# Substitutions in a nanobody designed against Cmr5

The target was the CRISPR type III-B/RAMP module-associated protein Cmr5 from Desulfitobacterium dehalogenans.

Target sequence: MSVKSFYLERAKYAYDEIVEFKKKHSNNQSKSQSKLKSYSKSIPSYIKMNGLLATVAFLNNKRNGNDSVDKEAYKGLYDITVKWLKQAGFLKIENNDLLDSLVKSSPSKYKNVEREVLSLFTWIRRFAEGELEGED

Starting nanobody, numbered sequentially along its chain: QVQLQESGGGLVQAGGSLRLSCAVSGIRVSKAVFYWYRQAPGKQRELVAIIWTDGLKLYADSAKGRFTISRDNTKNTVYLQMDNLKPEDTAVYYCNAFLGTVEYWGQGTQVTVSS

Predicted complex (target, then binder):
Amino acid sequence: MSVKSFYLERAKYAYDEIVEFKKKHSNNQSKSQSKLKSYSKSIPSYIKMNGLLATVAFLNNKRNGNDSVDKEAYKGLYDITVKWLKQAGFLKIENNDLLDSLVKSSPSKYKNVEREVLSLFTWIRRFAEGELEGED
Amino acid sequence: QVQLQESGGGLVQAGGSLRLSCAVSGIRVSKAVFYWYRQAPGKQRELVAIIWTDGLKLYADSAKGRFTISRDNTKNTVYLQMDNLKPEDTAVYYCNAFLGTVEYWGQGTQVTVSS
Repeated sequence: MSVKSFYLERAKYAYDEIVEFKKKHSNNQSKSQSKLKSYSKSIPSYIKMNGLLATVAFLNNKRNGNDSVDKEAYKGLYDITVKWLKQAGFLKIENNDLLDSLVKSSPSKYKNVEREVLSLFTWIRRFAEGELEGED
Repeated sequence: QVQLQESGGGLVQAGGSLRLSCAVSGIRVSKAVFYWYRQAPGKQRELVAIIWTDGLKLYADSAKGRFTISRDNTKNTVYLQMDNLKPEDTAVYYCNAFLGTVEYWGQGTQVTVSS
């Protein structure tokens, strides 16, 4: 296994996903950009206060909610997180169900995933602030 | 049409320096994110350095302190300055760019570092 950190790949991934989100939610859908920007700033604090599992449960609930603007922003953050954890090999996730995968994880894997999600969101916040439209 | 053309590779002794150039046509280097990748024989291609549109730069641990990514908007060229080269830096180096979601690749330039 490589002893190199995912530092560079994580940053690149975060940037690419934010730009993709911007493209998907341009013009009349730009309010979702503002919401994703705002929510990406809150996620690290939510994890630190409530833990990763509670945060993922929250995201899972909100991405299936009724407000189309909020739903798209939360779905974006959820999908970005799941995709990274899968492609970087941190977690095996079936049916886009991150909550189930975390519940089944060993304590040590859970801690590693939590640390990785926090690291990912450092870059997500930075690039969302720089690339996405709207007030946060 | 967007084209990325790498140059500046070659044979160099360990401890030496090379400057790779990625000459860009069809887009302005100030508007795209640029990457340098390298691929040694029998190994997977690895990301070495990034420069974002706002000038933020990041490096792989293997390159930090020895390599510098930069761009010259006047010449529309991106550079990789490689100092204190080591035999393990031997690889084909590729310039890669993203303009938004659209990706472009150069053909690569060989860097060979002898002891």

All structures and outcomes described here were computed, and none was measured in an experiment.

## 1. Trp52Glu and Asp54Phe

Trp52Glu and Asp54Phe, both in the nanobody's CDR2 loop, were together predicted to weaken binding relative to the starting template. Trp52 had rested against target Ala11, Tyr15 and Phe127, while Asp54 only grazed target Arg126. The variant could not be placed reliably on Cmr5. A carboxylate probably suited that largely nonpolar patch poorly, though the phenylalanine may also have contributed.

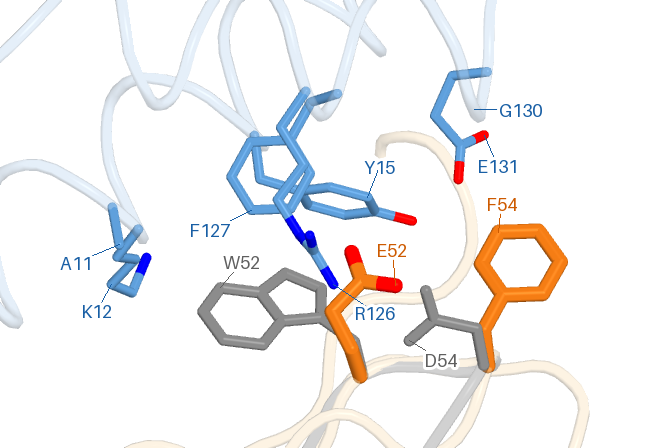
Trp52Glu and Asp54Phe overlaid on the template's pose near target Tyr15, Arg126 and Phe127, with old side chains gray, new ones orange and target residues blue. Dashes in these pictures mark polar contacts in a single prediction; a bond that most other predictions lack is treated as absent in the text.

## 2. Ile50Trp and Thr101Lys

Pairing Ile50Trp in CDR2 with Thr101Lys in CDR3 was expected to reduce affinity. Ile50 had touched target Leu8, and Thr101 had lain against target Glu20 and Lys23, hydrogen bonding to the latter. No dependable complex emerged. Tryptophan may have been too bulky, or the new lysine may have been repelled by target Lys23.

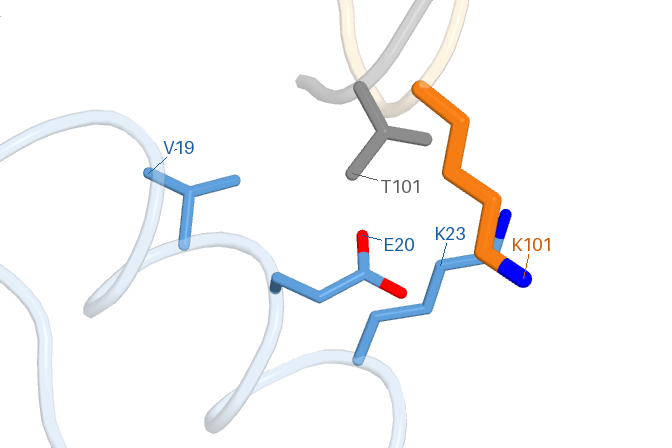
Thr101Lys overlaid on the template's pose beside target Val19, Glu20 and Lys23.

## 3. Trp52Tyr and Thr53Lys

The CDR2 substitutions Trp52Tyr and Thr53Lys were predicted to strengthen binding. The smaller Tyr52 gave up target Ala11 but kept an aromatic ring against Tyr15 and Phe127. Whereas Thr53 had scarcely reached target Glu131, the longer, positively charged Lys53 formed a salt bridge with it. Either change could have helped, and both entered the new template.

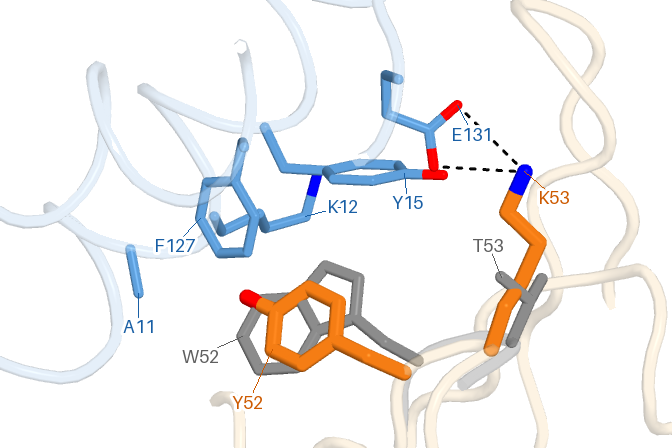
Trp52Tyr and Thr53Lys with target Ala11, Tyr15, Phe127 and Glu131.

## 4. Tyr52Trp

The reversal Tyr52Trp was expected to reduce affinity sharply. Tyr52's packing against target Tyr15 and Phe127 gave way to an uncertain binding arrangement. This isolated a preference for tyrosine when the nanobody carried Lys53. Since tryptophan had been accommodated beside Thr53, the larger ring's fit may have depended on its neighbor.

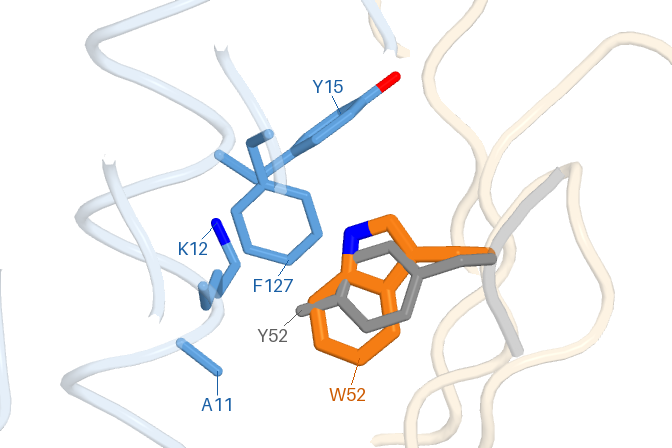
Tyr52Trp beside target Ala11, Lys12, Tyr15 and Phe127.

## 5. Ile50Phe and Leu58Lys

Introducing Ile50Phe and Leu58Lys into CDR2 was predicted to weaken binding. Position 50 exchanged target Leu8 for Phe127, while Lys58 retained target Trp123 but lost Tyr7 and Leu8. Elsewhere, framework Leu47 reached target Lys12, and the nanobody's Tyr52 and Lys53 gained hydrogen bonds to target Glu131 and the Gly130 backbone, respectively. These gains apparently could not offset the lost hydrophobic packing around Leu8.

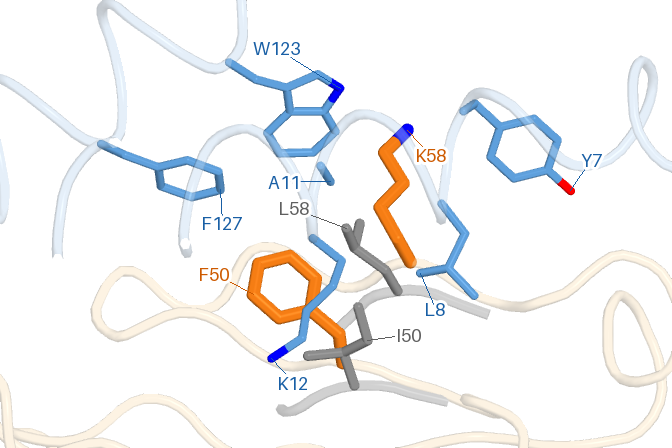
Ile50Phe and Leu58Lys among target Tyr7, Leu8, Trp123 and Phe127.

## 6. Lys31Thr and Tyr52Trp

Lys31Thr in CDR1, combined with Tyr52Trp, was expected to reduce affinity greatly. Lys31 had made no lasting contact with Cmr5, whereas Tyr52 had engaged target Tyr15 and Phe127. The variant found no convincing orientation. As in variant 4, tryptophan was the likely cause, and threonine provided no rescue.

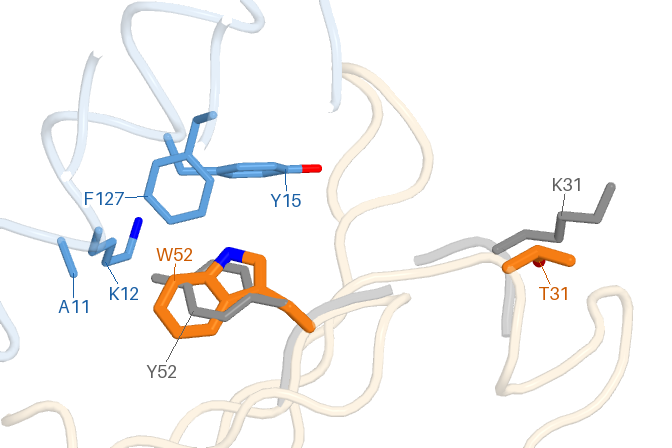
Tyr52Trp and Lys31Thr, shown with target Tyr15 and Phe127.

## 7. Asp54Gly and Leu56Ile

Together, Asp54Gly and Leu56Ile in CDR2 were predicted to weaken binding substantially. In this template Asp54 formed a salt bridge with target Arg126, and Leu56 nestled against target Trp123 and Arg126. The new contacts were uncertain. Glycine removed the charge and may have loosened the loop, while isoleucine's branching near the backbone may have disturbed the packing.

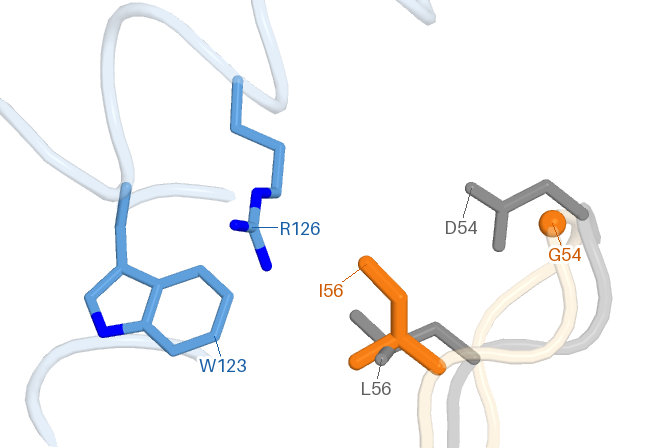
Leu56Ile and Asp54Gly beside target Trp123 and Arg126.

## 8. Leu56Glu

On its own, Leu56Glu was expected to reduce affinity markedly. Leucine had covered part of target Trp123 and Arg126, and the glutamate variant could not be positioned with confidence. Although glutamate can pair with arginine, this position seemed to need a nonpolar surface against the tryptophan ring and the arginine's hydrocarbon stem.

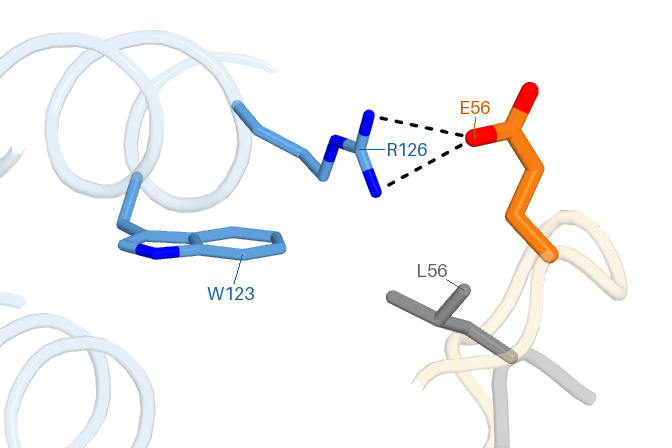
Leu56Glu with target Trp123 and Arg126.

## 9. Leu58Tyr

Leu58Tyr was predicted to weaken binding severely. Leucine had fitted among target Tyr7, Leu8 and Trp123, but tyrosine yielded no trustworthy complex. Despite the aromatic neighbors, a longer, rigid side chain with a polar tip probably matched this space less well than compact leucine.

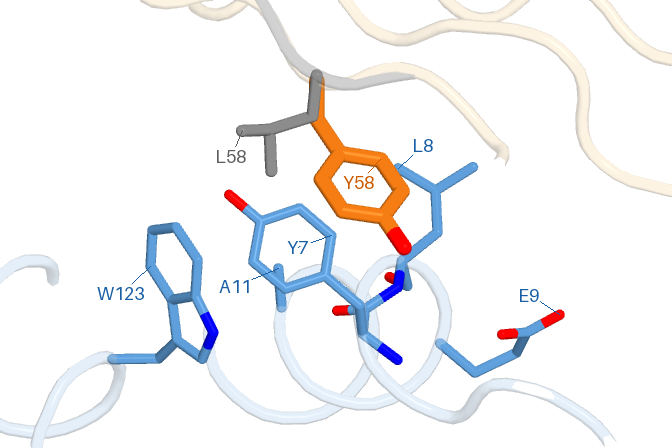
Leu58Tyr superimposed on the template's pose near target Tyr7, Leu8 and Trp123.

## 10. Tyr35Asp and Lys53Arg

Combining Tyr35Asp in CDR1 with Lys53Arg was expected to reduce affinity considerably. Tyr35 had lain along target Lys12, and Lys53 had paired with target Glu131. The variant's placement was unresolved. Arginine preserved the positive charge, making loss of the broad tyrosine ring a plausible cause, but neither substitution was tested alone.

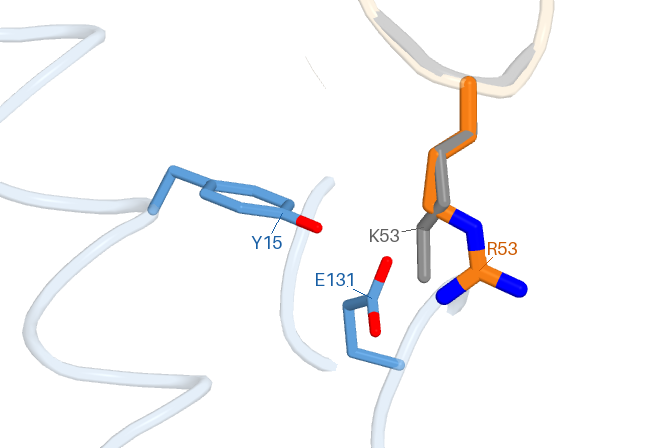
Lys53Arg overlaid on the template's pose with target Tyr15 and Glu131.

## 11. Leu56Arg and Gly100Ser

Leu56Arg, accompanied by Gly100Ser in CDR3, was predicted to weaken binding greatly. Leu56 had leaned on target Trp123 and Arg126, while Gly100 only brushed target Val19. No reliable arrangement replaced these contacts. Arginine would have brought a like charge toward Arg126, although serine might also have restricted the shape of CDR3.

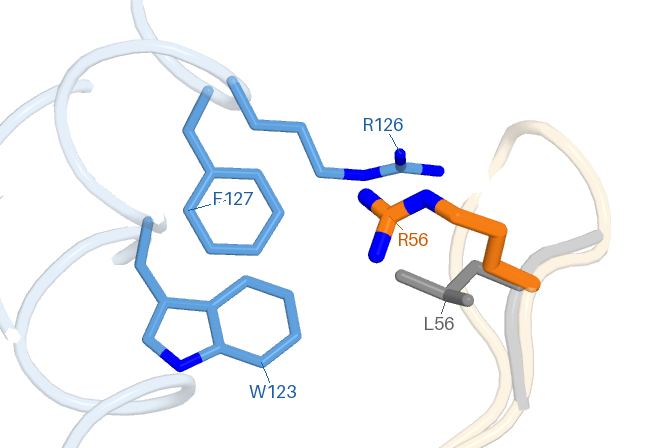
Leu56Arg superimposed on the template's pose beside target Trp123, Arg126 and Phe127.

## 12. Leu58Ile and Tyr59Pro

The adjacent CDR2 substitutions Leu58Ile and Tyr59Pro were expected to reduce affinity steeply. Leu58 had sat against target Tyr7, Leu8 and Trp123, with Tyr59 just skimming Tyr7 and Leu8. The new geometry was uncertain. Proline could have distorted the backbone supporting position 58, so the result said little about isoleucine itself.

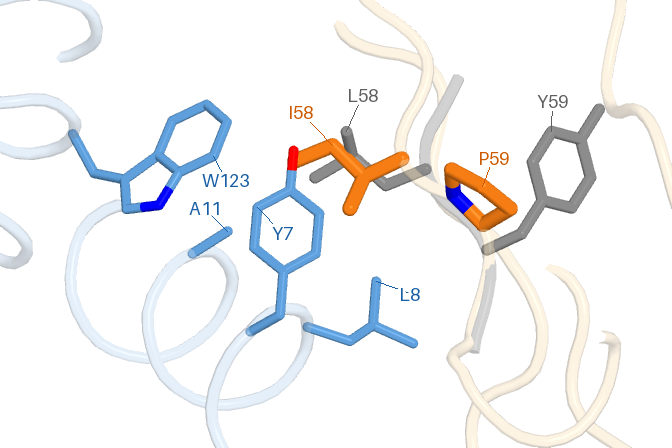
Leu58Ile and Tyr59Pro near target Tyr7, Leu8 and Trp123.

## 13. Leu56His and Phe98Leu

Making Leu56His alongside Phe98Leu in CDR3 was predicted to weaken binding by a wide margin. Phe98 had only a glancing contact with target Lys12, whereas Leu56 packed against target Trp123 and Arg126. The variant had no well-defined placement. Poor tolerance of polar histidine would have fitted the earlier results at position 56, but this pair could not establish it.

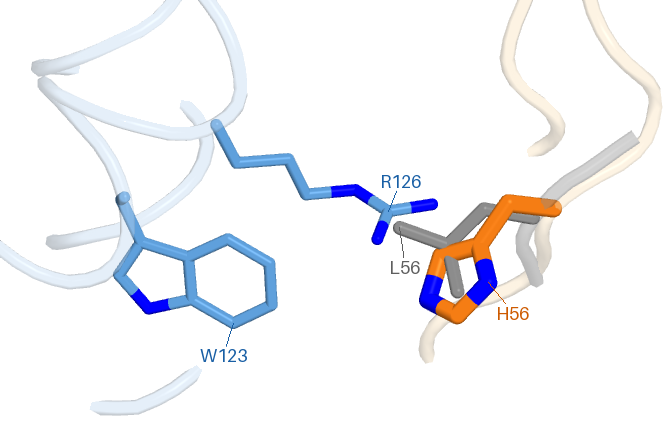
Leu56His overlaid on the template's pose with target Trp123 and Arg126.

## 14. Lys31Asn and Glu103Asn

Lys31Asn in CDR1 and Glu103Asn in CDR3 were together expected to enhance affinity greatly. Neither position contacted Cmr5 consistently, before or after. Elsewhere in the nanobody, Leu47 gained packing against target Lys12, and Phe98 against target Tyr15 and Asp16. The loops may have settled differently, but the asparagines had no direct contacts to explain the gain. Both were carried into the new template.

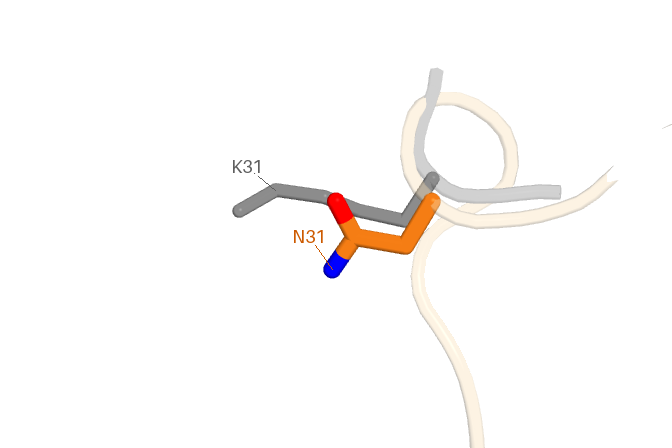
Lys31Asn, with no target residue close enough to be drawn.

## 15. Tyr52Leu

In this template, Tyr52Leu was predicted to weaken binding sharply. Tyrosine had met target Tyr15 and Phe127, while leucine left the complex poorly defined. Hydrophobicity alone seemed insufficient. Together with the tryptophan variants, this suggested a preference for tyrosine's particular size and flat ring, and perhaps its hydroxyl.

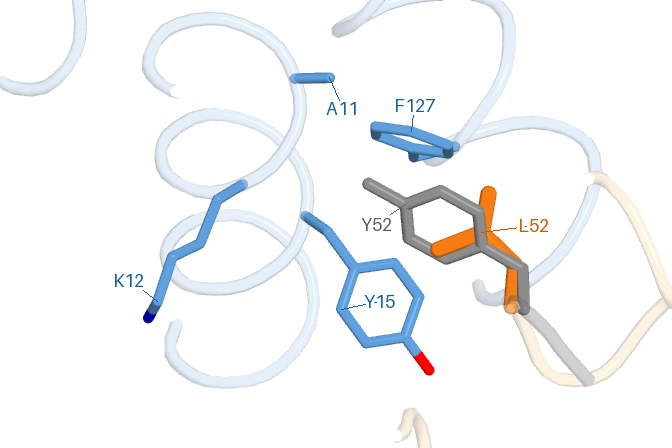
Tyr52Leu beside target Ala11, Lys12, Tyr15 and Phe127.

## 16. Phe98Leu

Made alone, Phe98Leu was expected to enhance affinity, and it was kept. Phe98 had touched target Tyr15, Asp16 and Val19, whereas Leu98 retained only Tyr15. The nanobody's Thr101 also lost its hydrogen bond to target Lys23, so the contacts did not explain the improvement. The result pointed toward Leu56His as the problem in variant 13, although the templates differed.

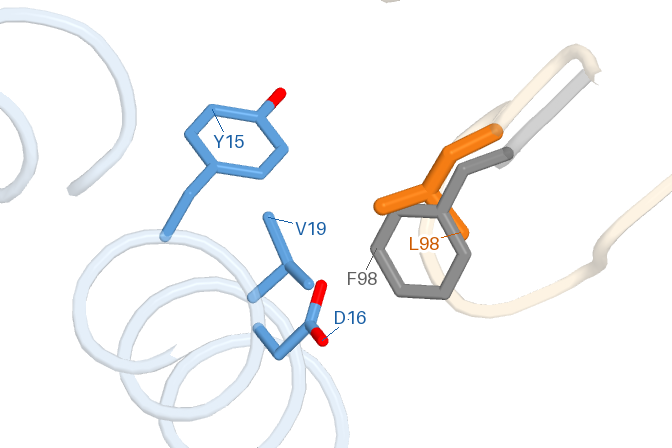
Phe98Leu with target Tyr15, Asp16 and Val19.

## The resulting design and what Cmr5 wants from a binder

Variant 16 was the best design overall. Its accumulated substitutions, Lys31Asn, Trp52Tyr, Thr53Lys, Phe98Leu and Glu103Asn, were predicted to strengthen binding greatly over the start, with a confidently modelled interface.

Final sequence: QVQLQESGGGLVQAGGSLRLSCAVSGIRVSNAVFYWYRQAPGKQRELVAIIYKDGLKLYADSAKGRFTISRDNTKNTVYLQMDNLKPEDTAVYYCNALLGTVNYWGQGTQVTVSS

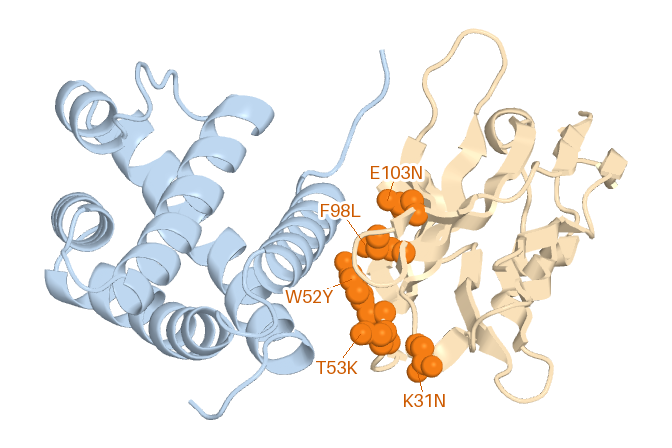
The whole final complex, with Cmr5 pale blue, the nanobody pale orange and side chains that differ from the start as orange spheres.

The predictions favored a hydrophobic CDR2 surface against the target's helices: Ile50 on target Leu8, Leu56 on target Trp123 and Arg126, and Leu58 among target Tyr7, Leu8 and Trp123. Tyrosine was preferred at position 52, facing target Tyr15 and Phe127. Complementary charges bordered this core, with the nanobody's Lys53 and Asp54 paired to target Glu131 and Arg126, respectively.

Around it, the favored nanobody placed aliphatic Val33 and Leu98 against target Tyr15, Tyr35 and Leu47 along target Lys12, and small Thr101 beside target Val19, Glu20 and Lys23. Neutral asparagines at nanobody positions 31 and 103 were favored as a pair, presumably through an indirect effect.

The clearest things to avoid in these predictions were glutamate at nanobody position 56, tyrosine at 58, and leucine or tryptophan at 52 beside Lys53. Larger rings at 50, other replacements of Leu56 or Leu58, proline at 59, and loss of Tyr35 or Asp54 also appeared unfavorable, but were examined only in combination with other substitutions.